Fitting a nanobody to a polar helix end on the BglII control element

This site offers a binder little exposed hydrocarbon. Its helices and loops present mostly amides and charged groups, so a binder must replace the water around them with well-placed partners of its own.

The target is the BglII control element from the Bacillus subtilis group: MDIRERFGKTVSSIRRKQNLSQEKLAEISKLDRTYIGGVERGERNLSLLNIERLSNALQMEISEVFRLMEGDTHNED

The starting nanobody is: QVQLQESGGGLVQPGGSLRLSCAASGTIVSKRVMGWYRQAPGKERELVASINSRGFTIYAESVEGRFTISRDNVKNTLYLQMNSLKPEDTAMYYCRDSRDNSWGQGTQVTVSS

Predicted starting complex, target first:
Amino acid sequence: MDIRERFGKTVSSIRRKQNLSQEKLAEISKLDRTYIGGVERGERNLSLLNIERLSNALQMEISEVFRLMEGDTHNED
Amino acid sequence: QVQLQESGGGLVQPGGSLRLSCAASGTIVSKRVMGWYRQAPGKERELVASINSRGFTIYAESVEGRFTISRDNVKNTLYLQMNSLKPEDTAMYYCRDSRDNSWGQGTQVTVSS
């Protein structure tokens, strides 16, 4: 699985656990809803700044988002 | 071990103000995502406000503009300034470290005329 797809799945999982819509996540992060959708589908190669915006909006440390992406908690979940 | 001790609750009239404190040990408040939650009788706990290590804050819609989350790095303490209090804000208020499933005993806030 491509890293964009893995990252997008991770963002989607975190967002859903917080009961946030893609529209609400876009509002908090100051990104377009269409961009959020593309990120979650693995269609976007994010800038470091946009990764930080998502980390802030999800209230997750950047390092923790990547730990989750790398499968530390997924199936053991 | 993370230990969190909430204080500052009390009885206040509508429109009044309170400042809650959460003294922390076993964690560094400025390096974690920290939050205030509340639970009214018969309801689930809900997020009120959170602040991350970079100082980015999130508020529940019901308190936005009235409540302010902050911290004091020297005292390792998290705060919630609550202004323009309403009866709907009546609840037990809890402090939480994002990685810890532990909750303190909480501090009661009661807003009534």
């Amino acid at each position: 699985m491509d890293i964009r797809e893995r990252f997008g799945k991770t963002v989607s999982s975190i967002r859903r656990k917080q009961n946030l819509s893609q529209e609400k996540l876009a509002e908090i992060s100051k990104l377009d809803r269409t961009y959020i959708g593309g990120v979650e589908r693995g269609e976007r190669n994010l800038s470091l700044l946009n990764i930080e915006r998502l980390s802030n909006a999800l209230q997750m440390e950047i390092s923790e988002v990547f730990r989750l992406m790398e499968g530390d908690t997924h199936n053991e979940d | 071990q993370v230990q969190l001790q909430e204080s500052g609750g009390g009885l206040v009239q509508p429109g009044g103000s309170l400042r809650l404190s959460c003294a922390a040990s076993g964690t560094i408040v400025s390096k974690r995502v920290m939050g205030w939650y509340r639970q009214a009788p018969g309801k689930e706990r809900e997020l009120v406000a959170s602040i991350n290590s970079r100082g980015f804050t999130i508020y529940a819609e019901s308190v936005e503009g009235r409540f302010t989350i902050s911290r004091d790095n020297v005292k390792n303490t998290l705060y919630l300034q609550m202004n323009s209090l309403k009866p709907e804000d009546t609840a037990m208020y809890y402090c939480r470290d994002s990685r810890d499933n532990s909750w303190g005993q909480g501090t009661q806030v009661t807003v009534s005329s």

Numbering is sequential along each chain, with no antibody scheme. All structures and outcomes here are computed, and none has been checked by experiment. Each variant is built on and compared with the reference, the best design so far.

We begin with F56Y in the binder's CDR2. F56 lies against target I28 and N56 and makes a backbone hydrogen bond to Q59. If the binder takes on F56Y, its predicted engagement with the target is impaired. No reliable pose emerges, and the added hydroxyl may be hard to accommodate.

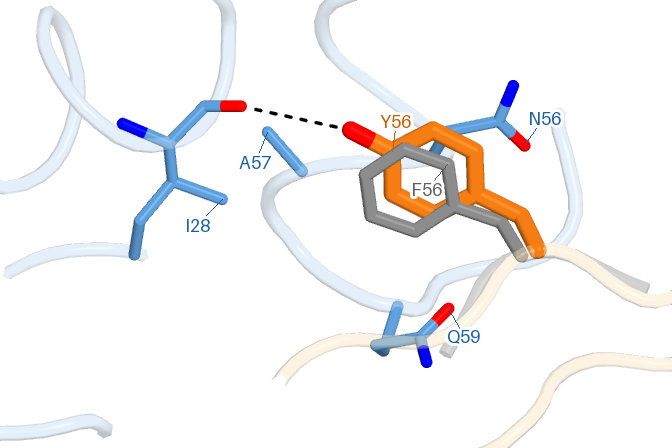
F56Y near target I28, N56 and Q59, with the old side chain gray, the new one orange and target residues blue. The close-ups each come from a single predicted structure, whose polar contacts are dashed; a bond that most other predictions lack is treated as absent in the text.

S53K changes a CDR2 serine that hydrogen bonds to target E61. Its computed consequence for complex formation is a large loss, with no dependable pose. Lysine complements glutamate in charge, but may be too long to replace a close serine contact.

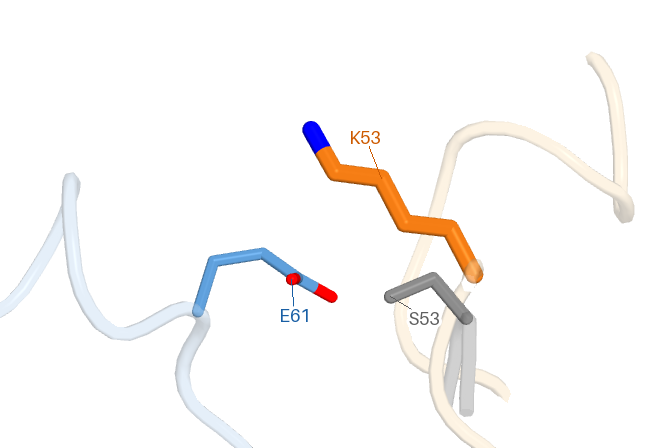
S53K beside target E61.

CDR2's R54 forms salt bridges with target E52 and E61, packs against E52 and hydrogen bonds to S55 and N56. R54L probably impairs binding severely, and the model cannot place it with confidence. Leucine offers none of those polar interactions, which presumably anchor the starting pose.

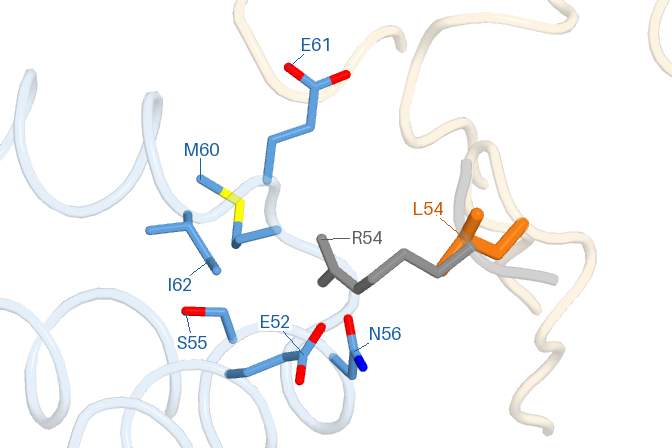
R54L among target E52, S55, N56 and E61.

F56A removes the binder's ring from target I28 and N56. With this substitution, engagement is expected to fall sharply. The pose becomes uncertain, perhaps because a methyl group supplies neither the lost packing nor a polar substitute.

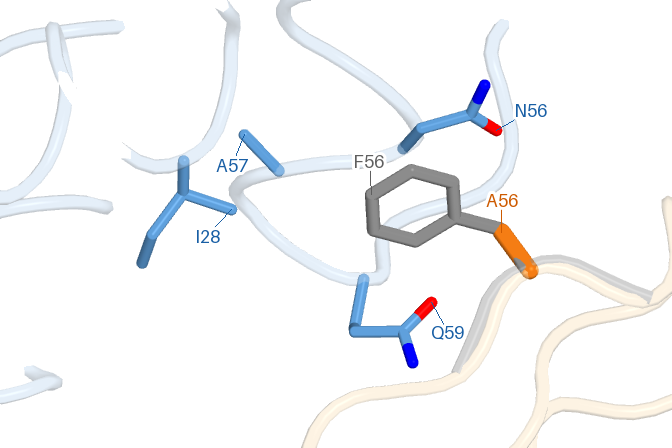
F56A laid onto the reference pose, with target I28, N56 and Q59.

S50G/F56Q replaces that same ring along with a CDR2 serine that hydrogen bonds to target Q59 through side chain and backbone. The predicted consequence is a gain, and this becomes the reference.

The pose shifts. G50 only grazes Q59, while Q56 hydrogen bonds to target E52 and N56 and packs against E52. Binder L47, in the framework, now rests on I28 and Q59, and binder I58 reaches I28. Binder S53 loses its bond to E61, and R54 loses its packing on E52 and its bond to S55. Glycine may permit a closer approach while glutamine suits the polar helix face, but neither can be credited alone.

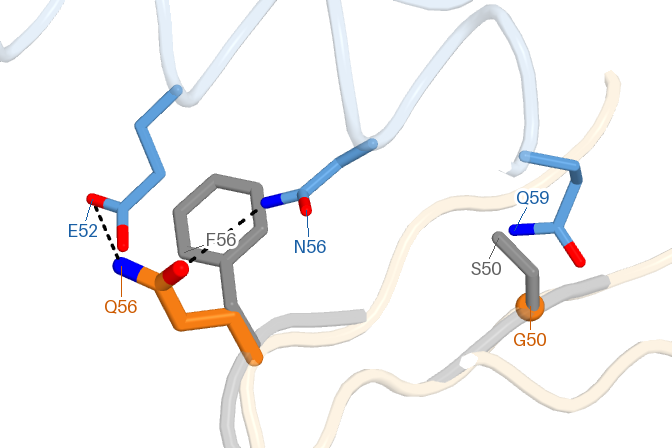
S50G/F56Q with target E52, N56 and Q59, the old binder laid onto the new pose.

V33I/S98K alters a CDR1 valine packed against target Q59 and E61 and a CDR3 serine that brushes Q59. The pair probably weakens binding greatly, and no convincing pose results. Both side chains grow near Q59, so crowding by either is plausible.

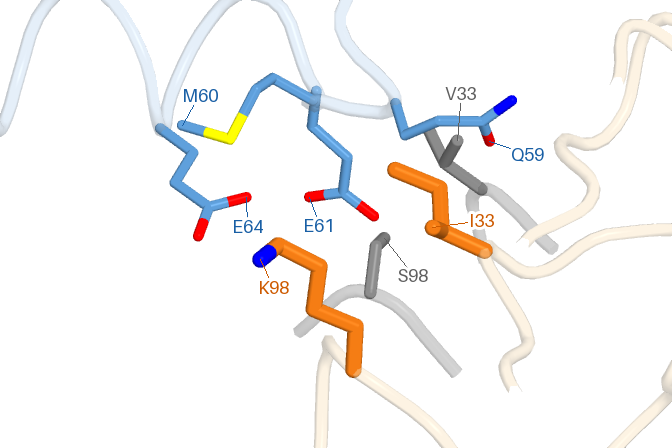
V33I/S98K near target Q59, M60 and E61.

CDR1's G35 makes only faint contact with target Q59. If the binder takes on G35F, its modelled engagement drops steeply. There is no trustworthy pose, which suggests that a ring has no room here.

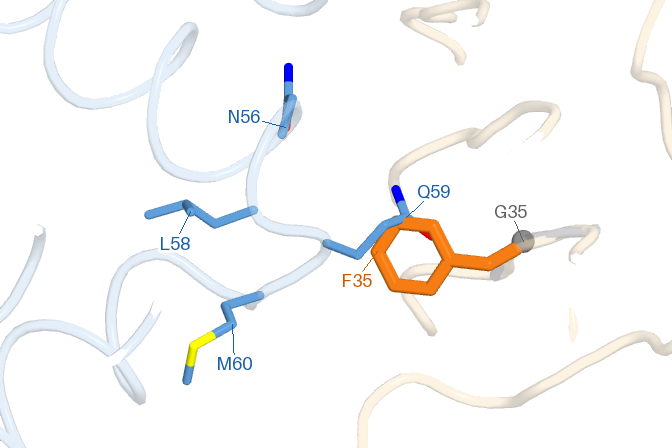
G35F laid onto the reference pose, with target N56, L58 and Q59.

Q56K/S98H replaces the binder glutamine bonded to target E52 and N56, plus the serine near Q59. The computed result is a large loss, without a settled pose. Lysine could pair with E52 but cannot accept hydrogen bonds as an amide does, and histidine adds bulk. Either could be responsible.

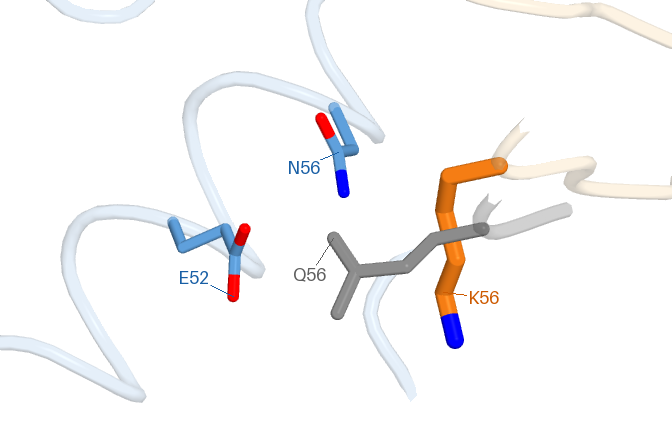
Q56K beside target E52 and N56.

V33G/R96A strips the binder valine from target Q59 and E61 and shortens a CDR3 arginine that just reaches Q59. This probably costs a great deal of binding, and the pose is unresolved. Lost valine packing is one candidate cause, although the arginine may also support the binder's loops.

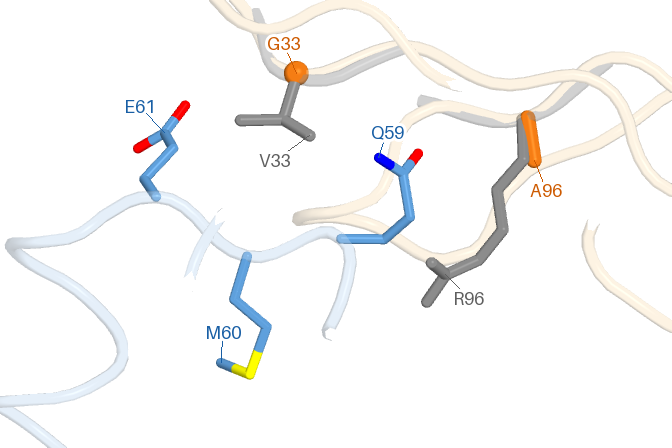
V33G/R96A laid onto the reference pose, with target Q59, M60 and E61.

I58V trims a CDR2 side chain lying against target I28, N56 and A57. With I58V, predicted engagement is enhanced, and it joins the reference.

V58 keeps I28 and N56 but lets go of A57. Binder V33 gains a backbone hydrogen bond to target E61, and binder E44 bonds to N19. Binder Q56 now bonds to N56 through its backbone instead of its side chain, while N52 loses its bond to N56. The smaller branched residue may let the surfaces settle together while still covering I28.

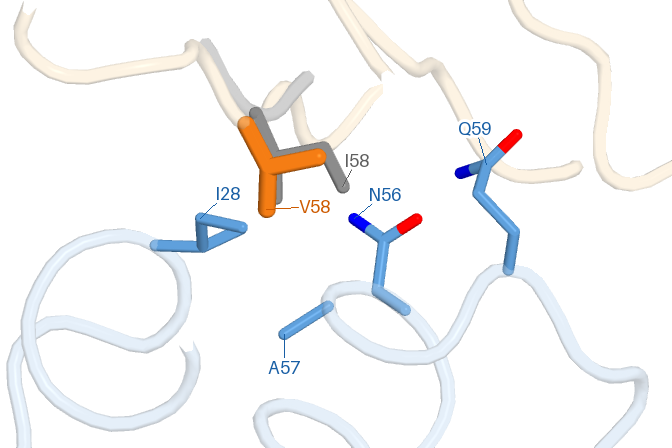
I58V against target I28, N56 and A57.

R99N changes a CDR3 arginine that hardly meets target E61. The modelled consequence is a gain, so this is carried forward too.

N99 hydrogen bonds to target E61. Binder N52 and the Q56 side chain regain their bonds to N56, and Q56 packs against E52. The binder gives up the E44 bond to N19 and backbone bonds from V33 to E61 and G35 to Q59. A short amide seems better placed here than a long cation that forms no salt bridge.

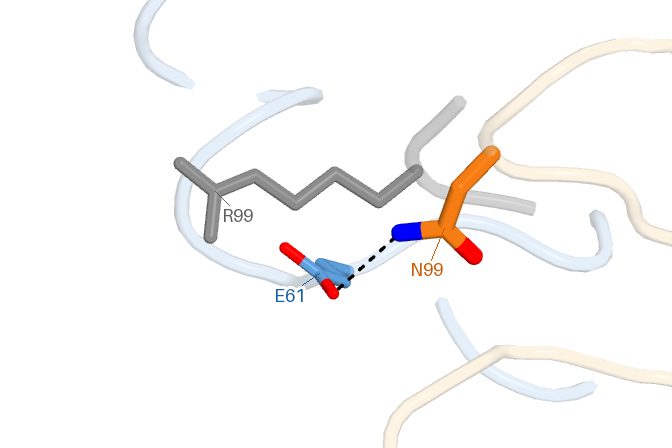
R99N beside target E61.

S98G removes the binder serine that skims target Q59. It probably makes no real difference to binding, and the reference stands. G98 has no persistent target contact, so the hydroxyl appears dispensable.

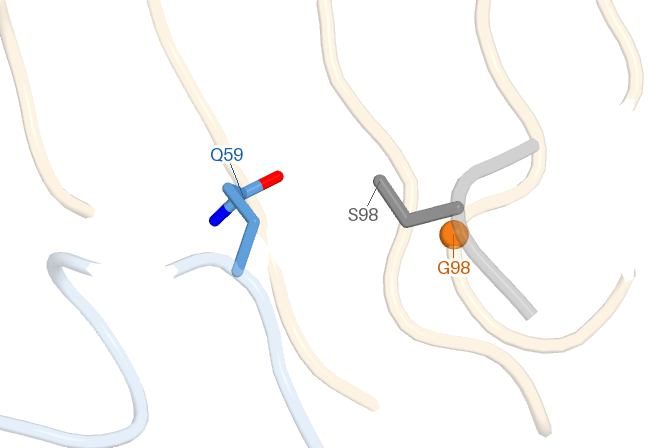
S98G near target Q59.

Binder Q56 packs against target E52 and bonds to both E52 and N56. If the binder takes on Q56T, its engagement is expected to be impaired. T56 only grazes N56, and the return of the binder's E44 bond to N19 does not compensate. Threonine is polar but apparently lacks the reach.

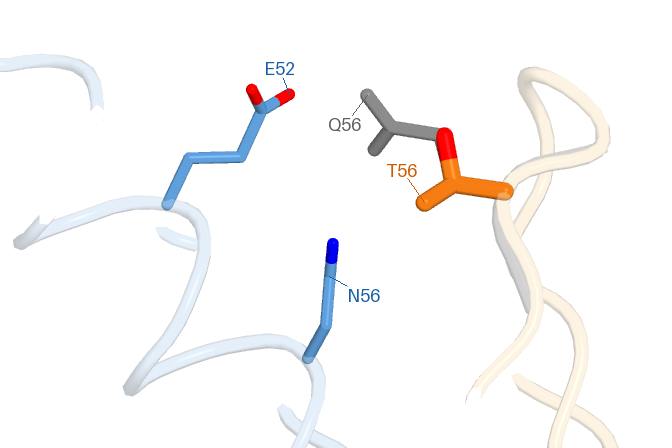
Q56T with target E52 and N56.

K31Y/G35S changes CDR1 residues in marginal contact with target E61 and Q59, respectively. The predicted consequence is a large loss. Both new residues remain marginal, and binder Q56 stops packing against E52. These small contact changes do not explain so large a drop.

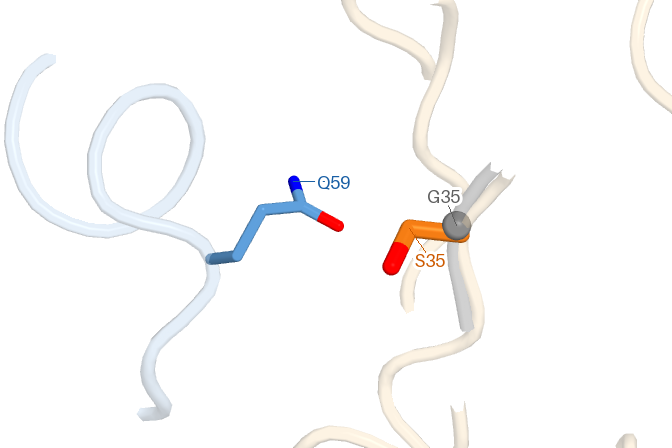
G35S near target Q59.

S98F puts a ring in place of the CDR3 serine at the edge of target Q59. It probably impairs binding badly, and no firm pose is found. Since glycine is tolerated, bulk is the likely problem, which also fits the earlier pairs containing lysine or histidine here.

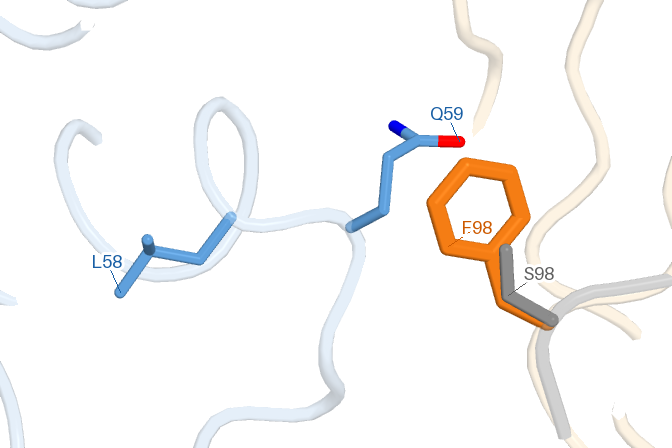
S98F laid onto the reference pose, with target L58 and Q59.

Binder G50 sits in light contact with target Q59. With G50D, computed engagement is greatly reduced and the pose is uncertain. Aspartate would probably push both volume and a poorly solvated charge into a tight space.

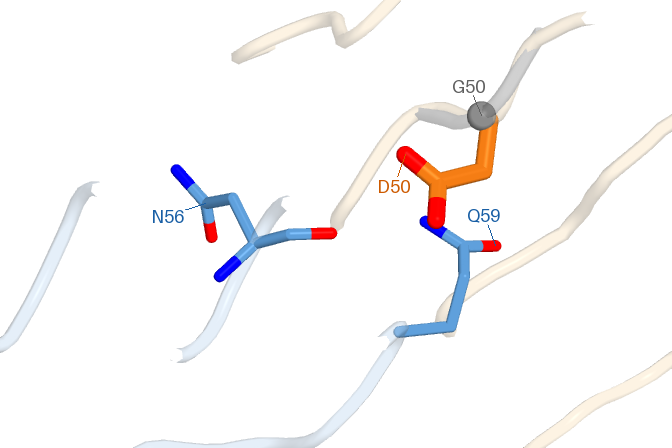
G50D laid onto the reference pose, with target N56 and Q59.

N52Y replaces the CDR2 asparagine that hydrogen bonds to target N56. The modelled outcome is a heavy loss, with no credible pose. Tyrosine is probably too large to reproduce that short link between amides.

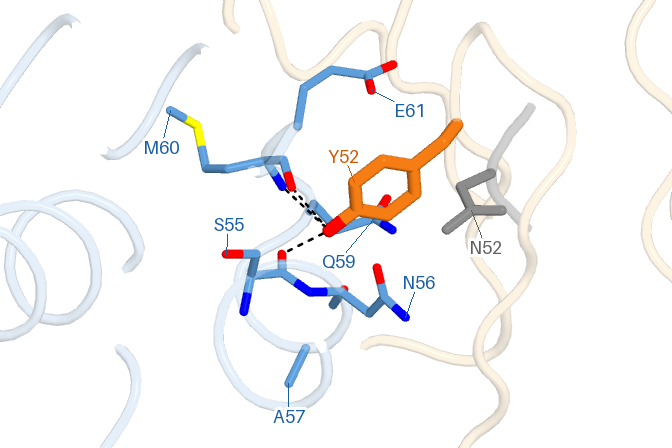
N52Y among target S55, N56 and Q59.

K31N/G50L alters binder residues that lightly touch target E61 and Q59, respectively. Binding probably suffers severely, and the model settles on no pose. Crowding at position 50 would account for this leucine as well as the aspartate, though losing the lysine may contribute.

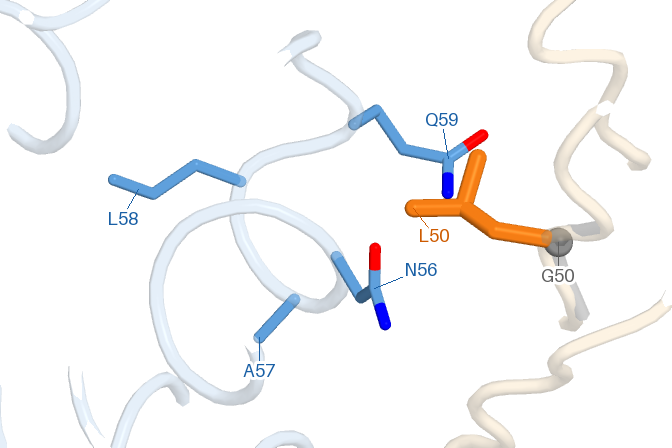
G50L laid onto the reference pose, with target N56, A57 and Q59.

G50R/Y59L changes the binder glycine beside target Q59 and a CDR2 tyrosine that brushes I28. If the binder takes on both, predicted engagement is strongly impaired, again without a reliable pose. Acidic, nonpolar and basic replacements at position 50 all accompany losses, pointing to size, although only aspartate is tested alone.

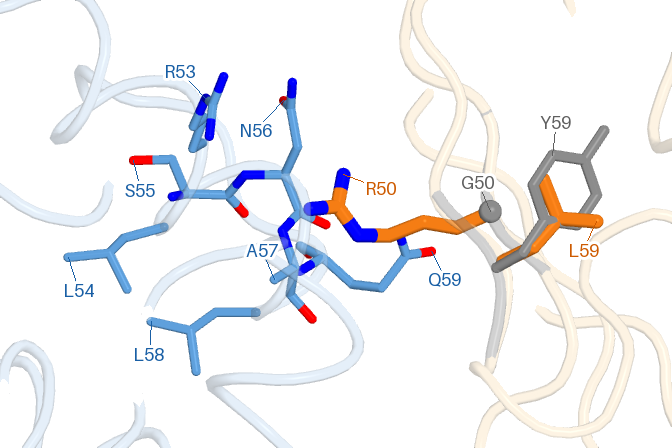
G50R/Y59L laid onto the reference pose, with target N56, A57 and Q59.

The best design overall is S50G/F56Q/I58V/R99N, predicted to bind far better than the start and with a confidently modelled interface: QVQLQESGGGLVQPGGSLRLSCAASGTIVSKRVMGWYRQAPGKERELVAGINSRGQTVYAESVEGRFTISRDNVKNTLYLQMNSLKPEDTAMYYCRDSNDNSWGQGTQVTVSS

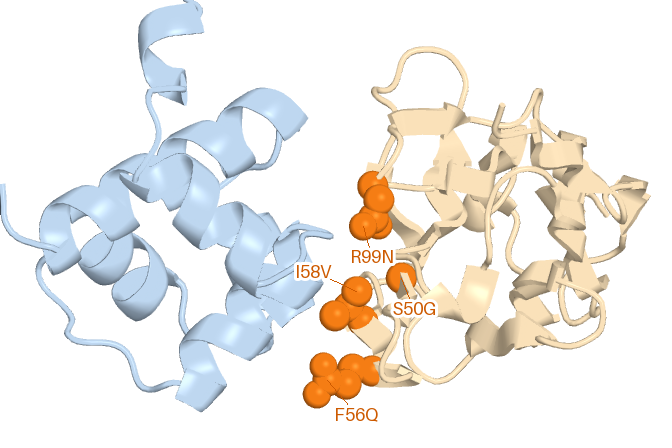
The final complex, with the target pale blue, the binder pale orange and the side chains that differ from the start as orange spheres.

For this target, the predictions favor amides of the right length facing the polar residues: binder Q56 against target E52 and N56, N52 against N56, and N99 against E61. Modest aliphatic side chains supply packing, with binder V58 on I28 and N56, L47 on I28 and Q59, and V33 on Q59 and E61. In the framework, binder E64 forms a salt bridge with target K30, while the binder's own E61 sits against the like-charged target E27, a possible liability that remains untested.

Around target Q59, the predictions favor leaving room, with glycine at binder positions 35 and 50 and serine or glycine at 98. They disfavor bulk there or at 52, shortening Q56, and adding a positive charge merely because a glutamate is near. Binder S53 and R54 appear important in the starting pose but are not retested after it shifts, so their role in the final design is less certain.